# Reshaping a nanobody against a Roizmanbacteria protein

The target, an intervening sequence protein from Candidatus Roizmanbacteria: MIRSFRDLEIYNVSFNLMIIIHKEVIKFPLIEKNDLISQMRRASKSIPVNIAEGWAKRVHEKEFKKHLGSALGSANEMEVHLETAKALNYLNKSMSDNLIIKYQRLGGKISNLIKRWKT

The starting nanobody: QVQLQESGGGLVQAGGSLRLSCAASGRSISNLSSGWFRQAPGKEREFVATILGREDFTYYTDSVKGRFTISRDNAKNTVYLQMNSLKPDDTAVYYCAASQRGSKLLISAEEADYWGQGTQVTVSS

Predicted complex (target, then binder):
């Protein structure tokens, strides 16, 4: 039973990923503080925030899908940032690949919700 | 009401392996988030590894990545910690923990609702 946005799988997965990202980006070189680190912190937060905002507006199909679209966009953005972090050797290959896969799966789940949602 | 019971601790030489088990009763671990924490003498209890009950979504502290693997067997209602390439710095009492917030990774001790009594792991050279 879904009584709150906190009951949504996509919310909980995105929240857990956001926490992991925040713990991992601290290890990046200081030169990235206002660049890649800042962008990854922002994009990873944007996903659960947009899911929560969209849920509040879910009776209005277009508004919910607009927020879910923003969350999907930020999930795609995180994939690019993680590929960048991997290419620059800021994250080891195993960690990077695992996180990329998780963001891809999250994006798929968000996309499926966008396609199925009707009011 | 959930009860957690650890087993598998002991004395092992550096470079060796141990497998810890955490048998749960009272509720299914499929509805919990589970984790392992450890406490060395004179130090605070620290996070080691966590796993969700329904997905293989895991996370590890940096000092154990690549050496330790958390897993679960929902049919046996048991969580495992496979510890390879053990180092003296891994010496600690290991605690199994669980949280009723089963969809969120258990990374902070403050979020644990249930604790085992602990099992001693000692790694000697």
């Amino acid at each position: 039973m879904i009584r709150s946005f906190r009951d949504l799988e996509i919310y909980n997965v995105s929240f857990n990923l956001m926490i992991i990202i925040h713990k991992e980006v601290i290890k990046f070189p200081l030169i990235e503080k206002n660049d890649l680190i800042s962008q990854m912190r922002r994009a990873s937060k944007s996903i659960p925030v947009n899911i929560a905002e969209g849920w509040a507006k879910r009776v209005h199909e277009k508004e919910f899908k607009k927020h879910l679209g923003s969350a999907l966009g930020s999930a795609n953005e995180m994939e690019v940032h993680l590929e960048t972090a991997k290419a620059l050797n800021y994250l080891n290959k195993s960690m990077s690949d695992n996180l990329i896969i998780k963001y891809q799966r999250l994006g798929g789940k968000i996309s499926n919700l966008i396609k199925r949602w009707k009011t | 009401q959930v009860q957690l019971q650890e087993s598998g601790g002991g004395l092992v030489q550096a470079g060796g392996s141990l497998r810890l088990s955490c048998a749960a009763s009272g509720r299914s671990i499929s509805n919990l988030s589970s984790g392992w924490f450890r406490q060395a003498p004179g130090k605070e209890r620290e996070f080691v590894a966590t796993i969700l009950g329904r997905e293989d979504f895991t996370y590890y502290t940096d000092s154990v990545k690549g050496r330790f693997t958390i897993s679960r067997d929902n049919a046996k209602n048991t969580v495992y910690l496979q510890m390879n390439s053990l180092k003296p710095d891994d010496t600690a009492v290991y605690y199994c923990a669980a949280s009723q917030r089963g969809s969120k990774l258990l990374i902070s001790a403050e979020e644990a609702d249930y604790w085992g009594q602990g099992t001693q792991v000692t790694v000697s050279s």

The site is largely helical. The binder's CDR2 and CDR3 loops meet at target Asn16 and Ile20, with target Glu9 and Asn12 toward one end and Lys23, Glu24 and Met95 toward the other. Numbering is sequential along each chain, not by an antibody scheme.

However plausible they look, all structures and binding effects here are computed, not measured. Each round makes replacements in the working design, the best binder so far, and is judged against it.

## Round 1: p.Leu105Val

Is p.Leu105Val predicted to enhance affinity, reduce it or leave it alone?

It is predicted to enhance it. In CDR3, valine keeps leucine's packing and backbone hydrogen bond with target Asn16 but no longer reaches Ile20. Binder Leu52 now touches target Asn16, while binder Glu55 escapes the like charge of target Glu9 and hydrogen-bonds to Asn12. The shorter side chain may let CDR2 settle better, although binder Phe57 loses target Lys102 and binder Lys65 loses its salt bridge to target Glu24. Val105 is carried forward.

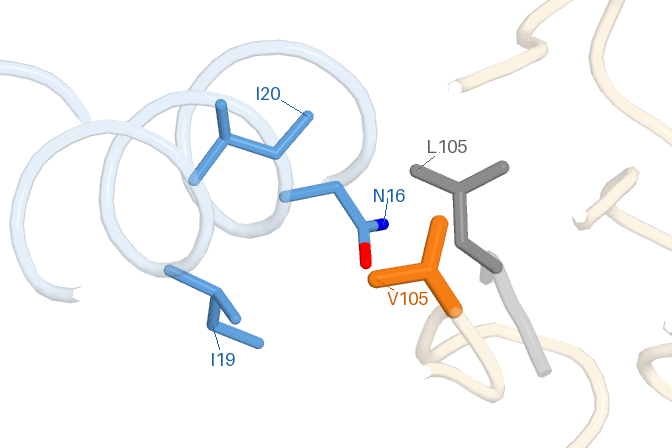
The p.Leu105Val replacement, old side chain gray and new orange, with target Asn16, Ile19 and Ile20 in blue. Throughout, dashed lines are the polar contacts of just the one model drawn; a bond that most other predictions lack is treated as absent in the text.

## Round 2: p.Tyr59Met, p.Ser103Gly

Could p.Tyr59Met with p.Ser103Gly give a tighter modelled hold?

No, a far looser one, with no reliable pose. In the working design, Tyr59 of CDR2 lies against target Ile20 and Met95 and hydrogen-bonds to Glu24, while the backbone of binder Ser103 bonds to target Asn16. Methionine lacks the ring and glycine may loosen CDR3; either could be responsible.

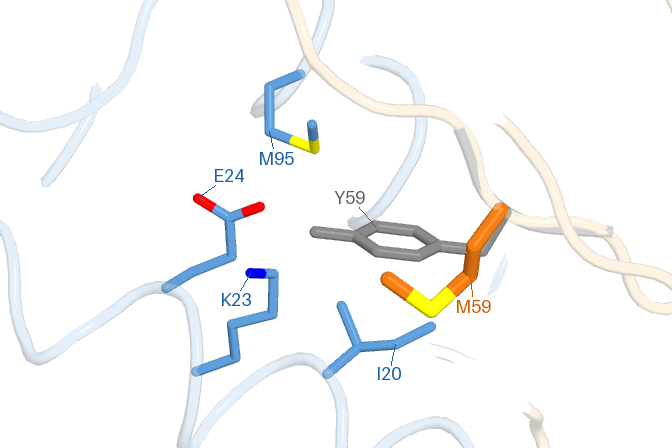
The p.Tyr59Met replacement, laid onto the earlier pose beside target Ile20, Glu24 and Met95.

## Round 3: p.Leu52Ile, p.Glu55Tyr, p.Thr58Pro, p.Val105Ile

Do p.Leu52Ile, p.Glu55Tyr, p.Thr58Pro and p.Val105Ile leave predicted affinity intact?

No, it drops steeply, and the binder's placement becomes uncertain. The original residues all touch the target: Leu52 and Val105 at its Asn16, Glu55 at its Asn12, and Thr58 through a backbone hydrogen bond to its Lys102. Proline, which restricts the backbone and lacks an amide hydrogen, is one suspect among four.

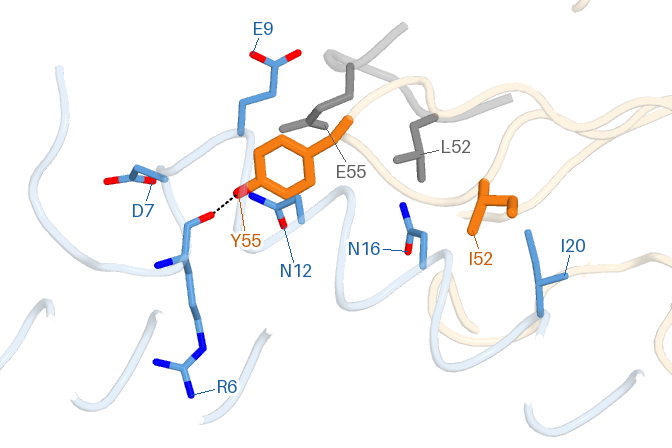
The p.Glu55Tyr and p.Leu52Ile replacements with target Glu9, Asn12 and Asn16.

## Round 4: p.Phe57Asp, p.Lys104Asn, p.Val105Ser, p.Ile107Trp

Is the variant with p.Phe57Asp, p.Lys104Asn, p.Val105Ser and p.Ile107Trp expected to bind worse?

Yes, far worse, and no convincing complex emerges. Binder Phe57 normally covers target Val13, Asn16, Leu17 and Ile20, a mostly greasy patch that probably suits a charged aspartate poorly. The CDR3 replacements may contribute, since they alter contacts with target Asn16, Ile19 and, marginally, Lys23.

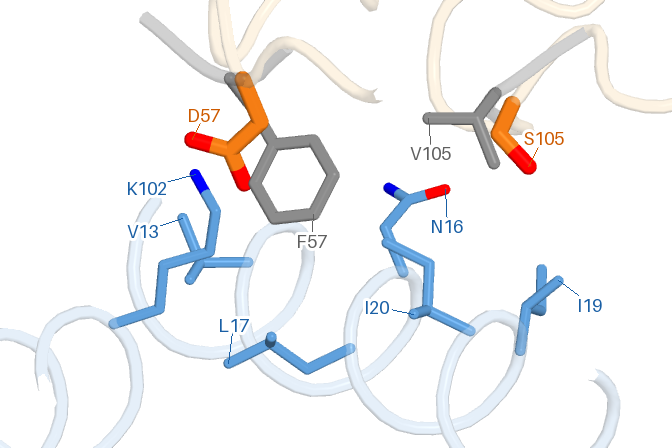
The p.Phe57Asp and p.Val105Ser replacements, laid onto the earlier pose near target Val13, Asn16, Leu17 and Ile20.

## Round 5: p.Ser103Asn, p.Ser108Gly

Is the pair p.Ser103Asn and p.Ser108Gly worth pursuing for binding?

Yes, it is predicted to bind better. Binder Asn103 makes the same backbone hydrogen bond to target Asn16 as serine, and position 108 has no lasting target contact before or after. The contacts therefore leave the gain unexplained, though the shape of CDR3 could be involved. Both replacements join the working design.

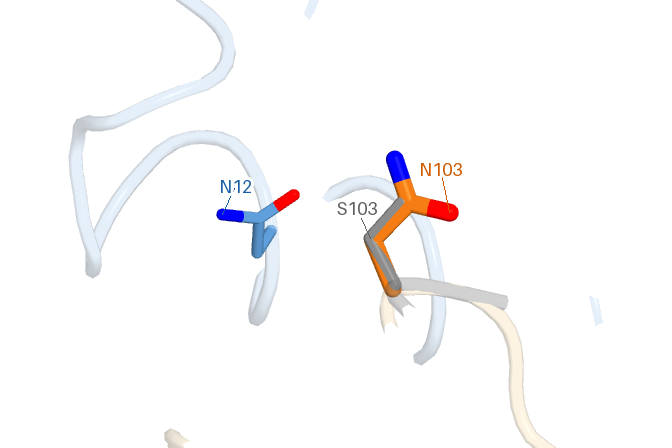
The p.Ser103Asn replacement beside target Asn12.

## Round 6: p.Glu55His

How would you categorise the predicted effect of p.Glu55His on affinity?

It is affinity-reducing in the model. Like glutamate, histidine at this CDR2 position rests against target Glu9 and Asn12 and hydrogen-bonds to the latter. Removing an acid next to another acid might seem helpful, but the matching contacts give no reason for the decline. Glu55 stays.

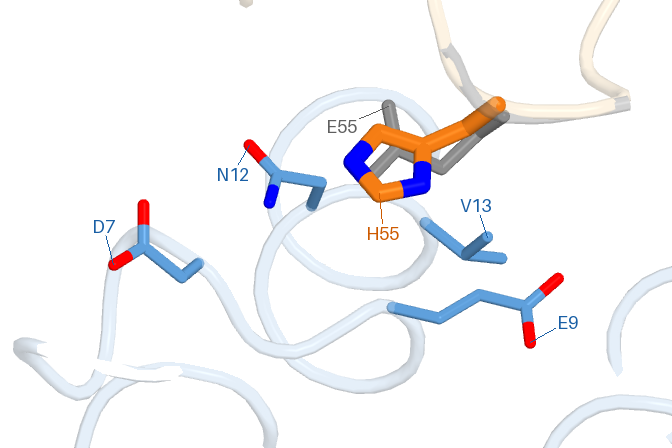
The p.Glu55His replacement with target Asp7, Glu9, Asn12 and Val13.

## Round 7: p.Val105Leu

Could p.Val105Leu tighten the predicted hold on the target?

No, the modelled hold loosens. Leucine keeps the contacts with target Asn16 and reaches Ile20 again, but the pose shifts. Binder Asn103 and Lys104 pick up target Asn12 and Phe15 respectively, while binder Glu55 loses target Glu9 and Asn12, hydrogen bond included. Largely mirroring round 1, this suggests that extra reach in CDR3 can come at CDR2's expense. Val105 stays.

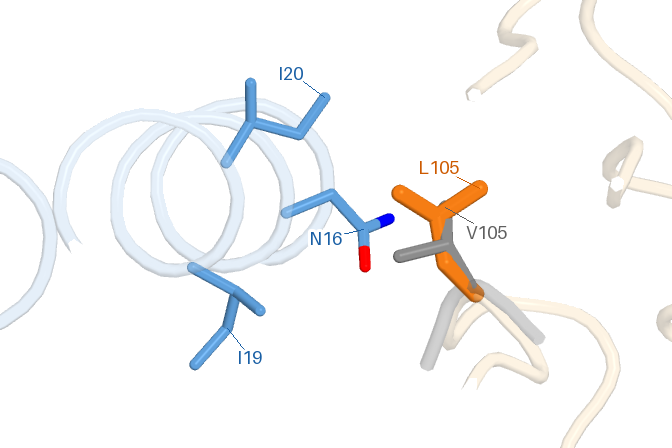
The p.Val105Leu replacement with target Asn16, Ile19 and Ile20.

## Round 8: p.Tyr59Gly, p.Arg101Phe, p.Asn103Lys, p.Ile107Leu

Does predicted affinity survive p.Tyr59Gly, p.Arg101Phe, p.Asn103Lys and p.Ile107Leu?

No, it falls sharply, leaving no trustworthy pose. Glycine removes the whole side chain that meets target Ile20, Met95 and Glu24, a plausible cause. Yet CDR3 changes too, where Arg101 grazes target Phe15, Asn103 bonds to target Asn16 and Ile107 touches target Lys23.

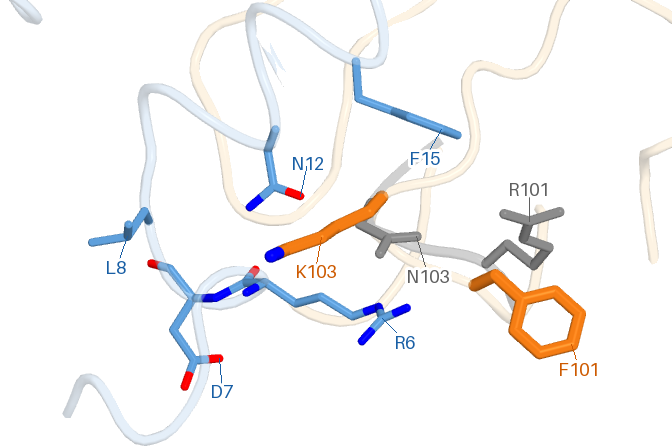
The p.Asn103Lys and p.Arg101Phe replacements, laid onto the earlier pose near target Leu8, Asn12 and Phe15.

## Round 9: p.Asn31Asp, p.Glu55Trp, p.Thr58Ala, p.Tyr59Phe

Is the variant with p.Asn31Asp, p.Glu55Trp, p.Thr58Ala and p.Tyr59Phe expected to bind worse?

No, it is predicted to bind better. Binder Trp55 gives up the hydrogen bond to target Asn12 but still packs against it and Glu9, now with a broad, uncharged ring. Binder Phe59 keeps target Ile20 and Met95 while losing the hydroxyl's bond to Glu24. Binder Ala58 preserves the backbone bond to target Lys102, and position 31 in CDR1 makes no steady contact either way.

Both lost hydrogen bonds appear dispensable in this combination, though no single replacement can claim the gain. All four are carried forward.

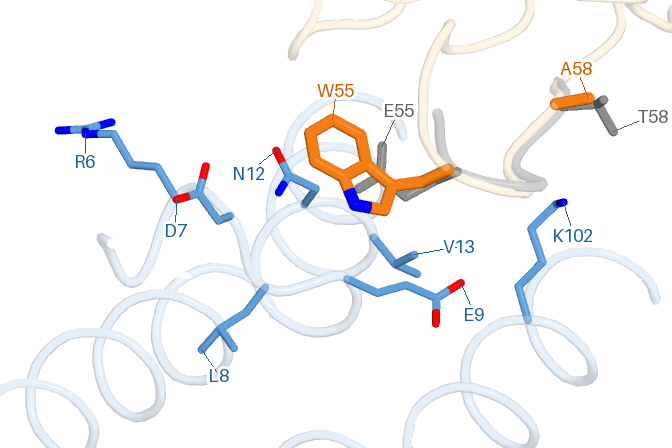
The p.Glu55Trp and p.Thr58Ala replacements with target Glu9, Asn12 and Lys102.

## Round 10: p.Phe59Trp, p.Val105Thr

Are p.Phe59Trp and p.Val105Thr together worth pursuing for binding?

No, the pair is predicted to bind worse. Binder Trp59 extends beyond target Ile20 and Met95 to Leu99 and Lys102, and binder Thr105 adds a hydrogen bond to target Asn16. Added contacts do not account for a decline; perhaps the larger ring crowds the site, or burying a hydroxyl costs more than its bond repays.

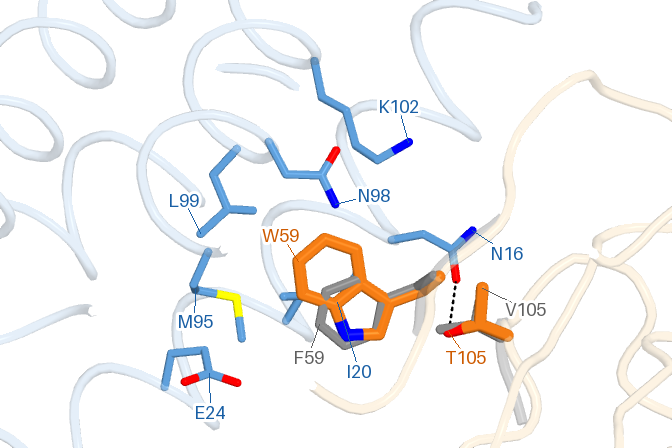
The p.Phe59Trp and p.Val105Thr replacements with target Asn16, Ile20, Met95, Leu99 and Lys102.

## Round 11: p.Val105Leu

In the present working design, how would you categorise the predicted effect of p.Val105Leu?

It is roughly affinity-neutral in the model. Leucine makes valine's contacts with target Asn16, and binder Phe57 loses target Ile20. Unlike in round 7, position 55, now tryptophan, keeps its contacts, so leucine's cost seems to depend on the rest of the binder. Val105 is retained.

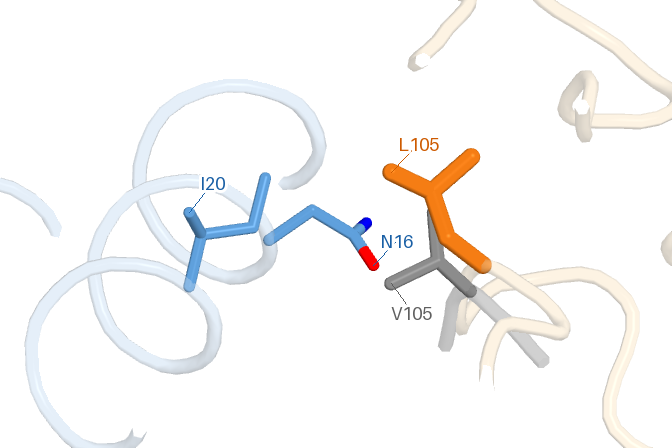
The p.Val105Leu replacement beside target Asn16 and Ile20.

## Round 12: p.Arg54Lys, p.Phe59Leu, p.Lys104Ser, p.Ile107Leu

Could p.Arg54Lys, p.Phe59Leu, p.Lys104Ser and p.Ile107Leu give a tighter modelled hold?

No, a much looser one. Binder Leu59 still touches target Ile20 but loses Met95, suggesting that leucine cannot span the patch as the ring does. The other changes are peripheral, though not cleared of blame: binder Lys54 loses arginine's faint touch on target Asp7, binder Ser104 only brushes the target, and binder Leu107 settles against target Lys23.

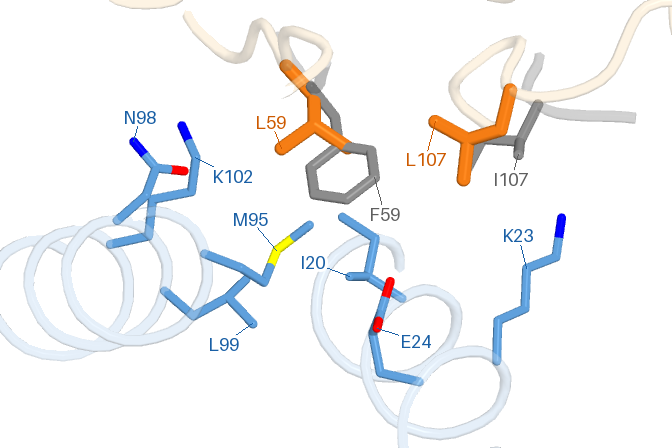
The p.Phe59Leu and p.Ile107Leu replacements with target Ile20, Lys23 and Met95.

## Round 13: p.Leu52Ile, p.Phe59Tyr, p.Asn103Tyr, p.Lys104Leu

Do p.Leu52Ile, p.Phe59Tyr, p.Asn103Tyr and p.Lys104Leu leave predicted affinity intact?

No, it drops greatly, and the pose is unresolved. Tyrosine at binder position 59 sits well against target Ile20 and Met95 in earlier designs. Suspicion therefore falls more on binder positions 52, 103 and 104, which all border target Asn16 and may not accommodate the new shapes.

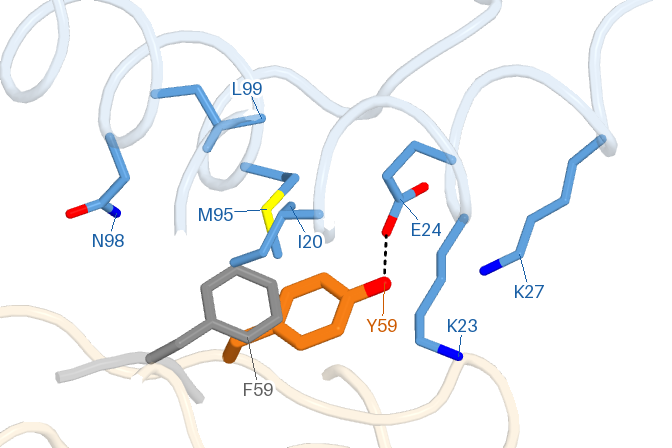
The p.Phe59Tyr replacement with target Ile20, Glu24 and Met95.

## Round 14: p.Leu52Pro, p.Phe57Val, p.Phe59Ala, p.Val105Ala

Is the variant with p.Leu52Pro, p.Phe57Val, p.Phe59Ala and p.Val105Ala expected to bind worse?

Yes, far worse, with no dependable binding position. All four side chains shrink, removing both binder rings around target Ile20 and trimming two residues that flank target Asn16. Too little surface probably remains to seat the binder.

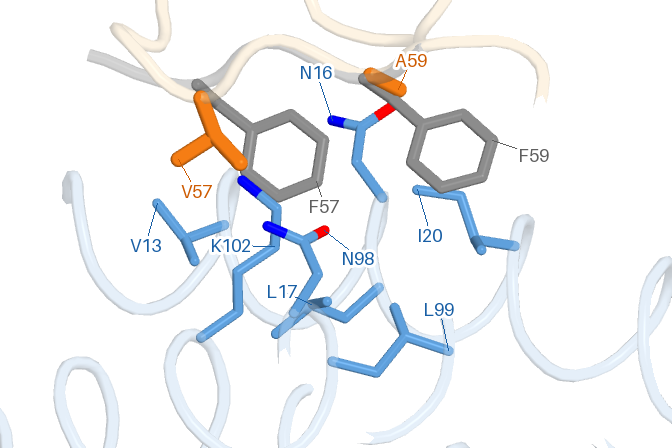
The p.Phe57Val and p.Phe59Ala replacements, laid onto the earlier pose near target Val13, Leu17, Ile20 and Leu99.

## Round 15: p.Trp55Tyr, p.Phe57Val, p.Phe59Leu, p.Ile107Trp

Is the combination of p.Trp55Tyr, p.Phe57Val, p.Phe59Leu and p.Ile107Trp worth pursuing for binding?

No, predicted binding is far weaker and the pose is in doubt. All three CDR2 aromatics, spanning the target from Glu9 to Met95, become smaller, while a tryptophan arrives where binder Ile107 only skims target Ile20 and Lys23. Staying hydrophobic at positions 57 and 59 may not be enough without flat rings.

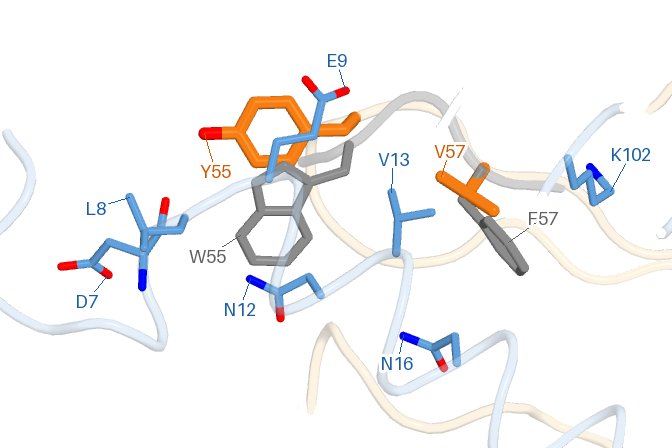
The p.Trp55Tyr and p.Phe57Val replacements, laid onto the earlier pose near target Glu9, Asn12, Val13 and Asn16.

## Round 16: p.Asp56Glu, p.Ala58Ser, p.Phe59Ile, p.Ile107Val

How would you categorise the predicted effect of p.Asp56Glu, p.Ala58Ser, p.Phe59Ile and p.Ile107Val?

The set is strongly affinity-reducing in the model, which finds no convincing pose. Each change looks mild, but three affect binder anchors: Asp56's salt bridge to target Arg105, Ala58's backbone bond to target Lys102, and Phe59's packing on target Ile20 and Met95. Binder Ile107 is marginal. Losing the ring is again a plausible cause, though it is not isolated.

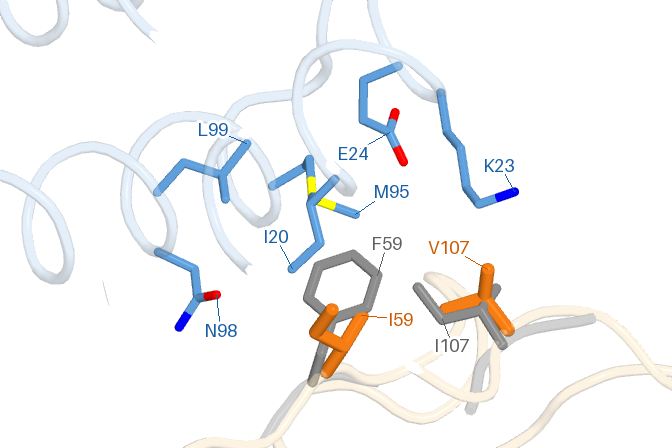
The p.Phe59Ile and p.Ile107Val replacements, laid onto the earlier pose near target Ile20, Lys23 and Met95.

## Round 17: p.Trp55Asp

Could p.Trp55Asp tighten the predicted hold on the target?

No, the modelled hold is far looser. The binder loses tryptophan's packing against target Glu9 and Asn12 and sets a negative charge beside Glu9. Glutamate is tolerated here earlier, but it can reach Asn12; the shorter aspartate seems to bring repulsion without that compensation. New contacts from binder Ile107 to target Ile20, and a salt bridge from binder Glu111 to target Lys23, do not offset the loss.

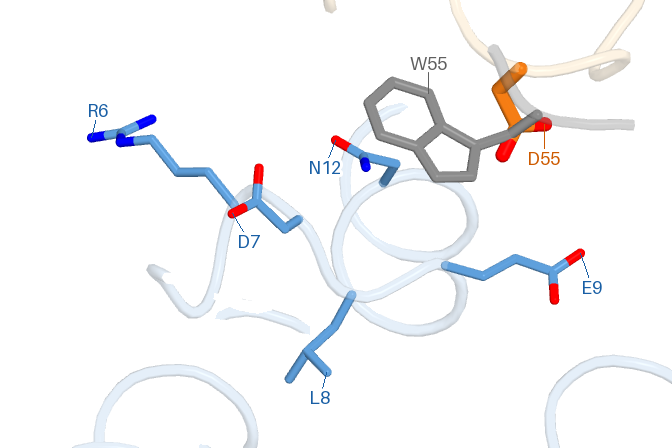
The p.Trp55Asp replacement with target Asp7, Glu9 and Asn12.

## What this target wants from a binder

The best design comes from round 9 and carries p.Asn31Asp, p.Glu55Trp, p.Thr58Ala, p.Tyr59Phe, p.Ser103Asn, p.Leu105Val and p.Ser108Gly. It is predicted to bind far better than the start, with moderate confidence in its interface.

Its sequence: QVQLQESGGGLVQAGGSLRLSCAASGRSISDLSSGWFRQAPGKEREFVATILGRWDFAFYTDSVKGRFTISRDNAKNTVYLQMNSLKPDDTAVYYCAASQRGNKVLIGAEEADYWGQGTQVTVSS

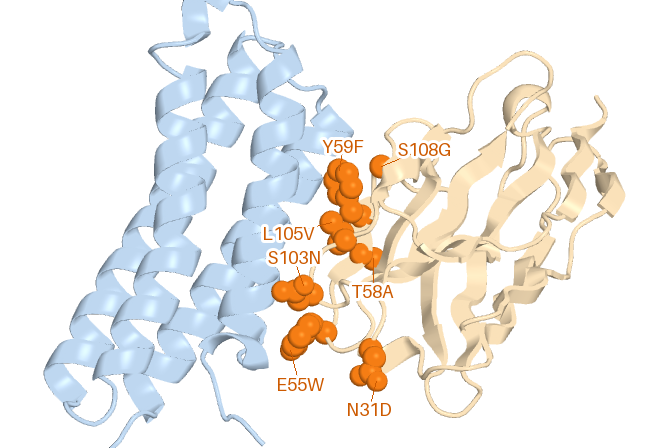
The final complex, target pale blue and binder pale orange, with side chains that differ from the start as orange spheres.

The predictions favor an aromatic CDR2: Trp55 against target Glu9 and Asn12, Phe57 across target Val13, Asn16, Leu17, Ile20 and Lys102, and Phe59 on target Ile20 and Met95. Between the rings, binder Asp56 pairs with target Arg105 and the backbone of Ala58 bonds to target Lys102. Framework Asp62 and Lys65 add contacts with target Asn92 and Asn98.

Around target Asn16, they favor keeping binder Leu52 and the backbone hydrogen bonds from Asn103 and position 105, where compact valine matches or beats leucine.

They disfavor aspartate or histidine at binder position 55. Every variant lacking a ring at 57 or 59 also fares far worse, though always alongside other replacements. Nor do extra contacts guarantee a gain: the predictions favor keeping the CDR2 rings seated and CDR3 snug against target Asn16.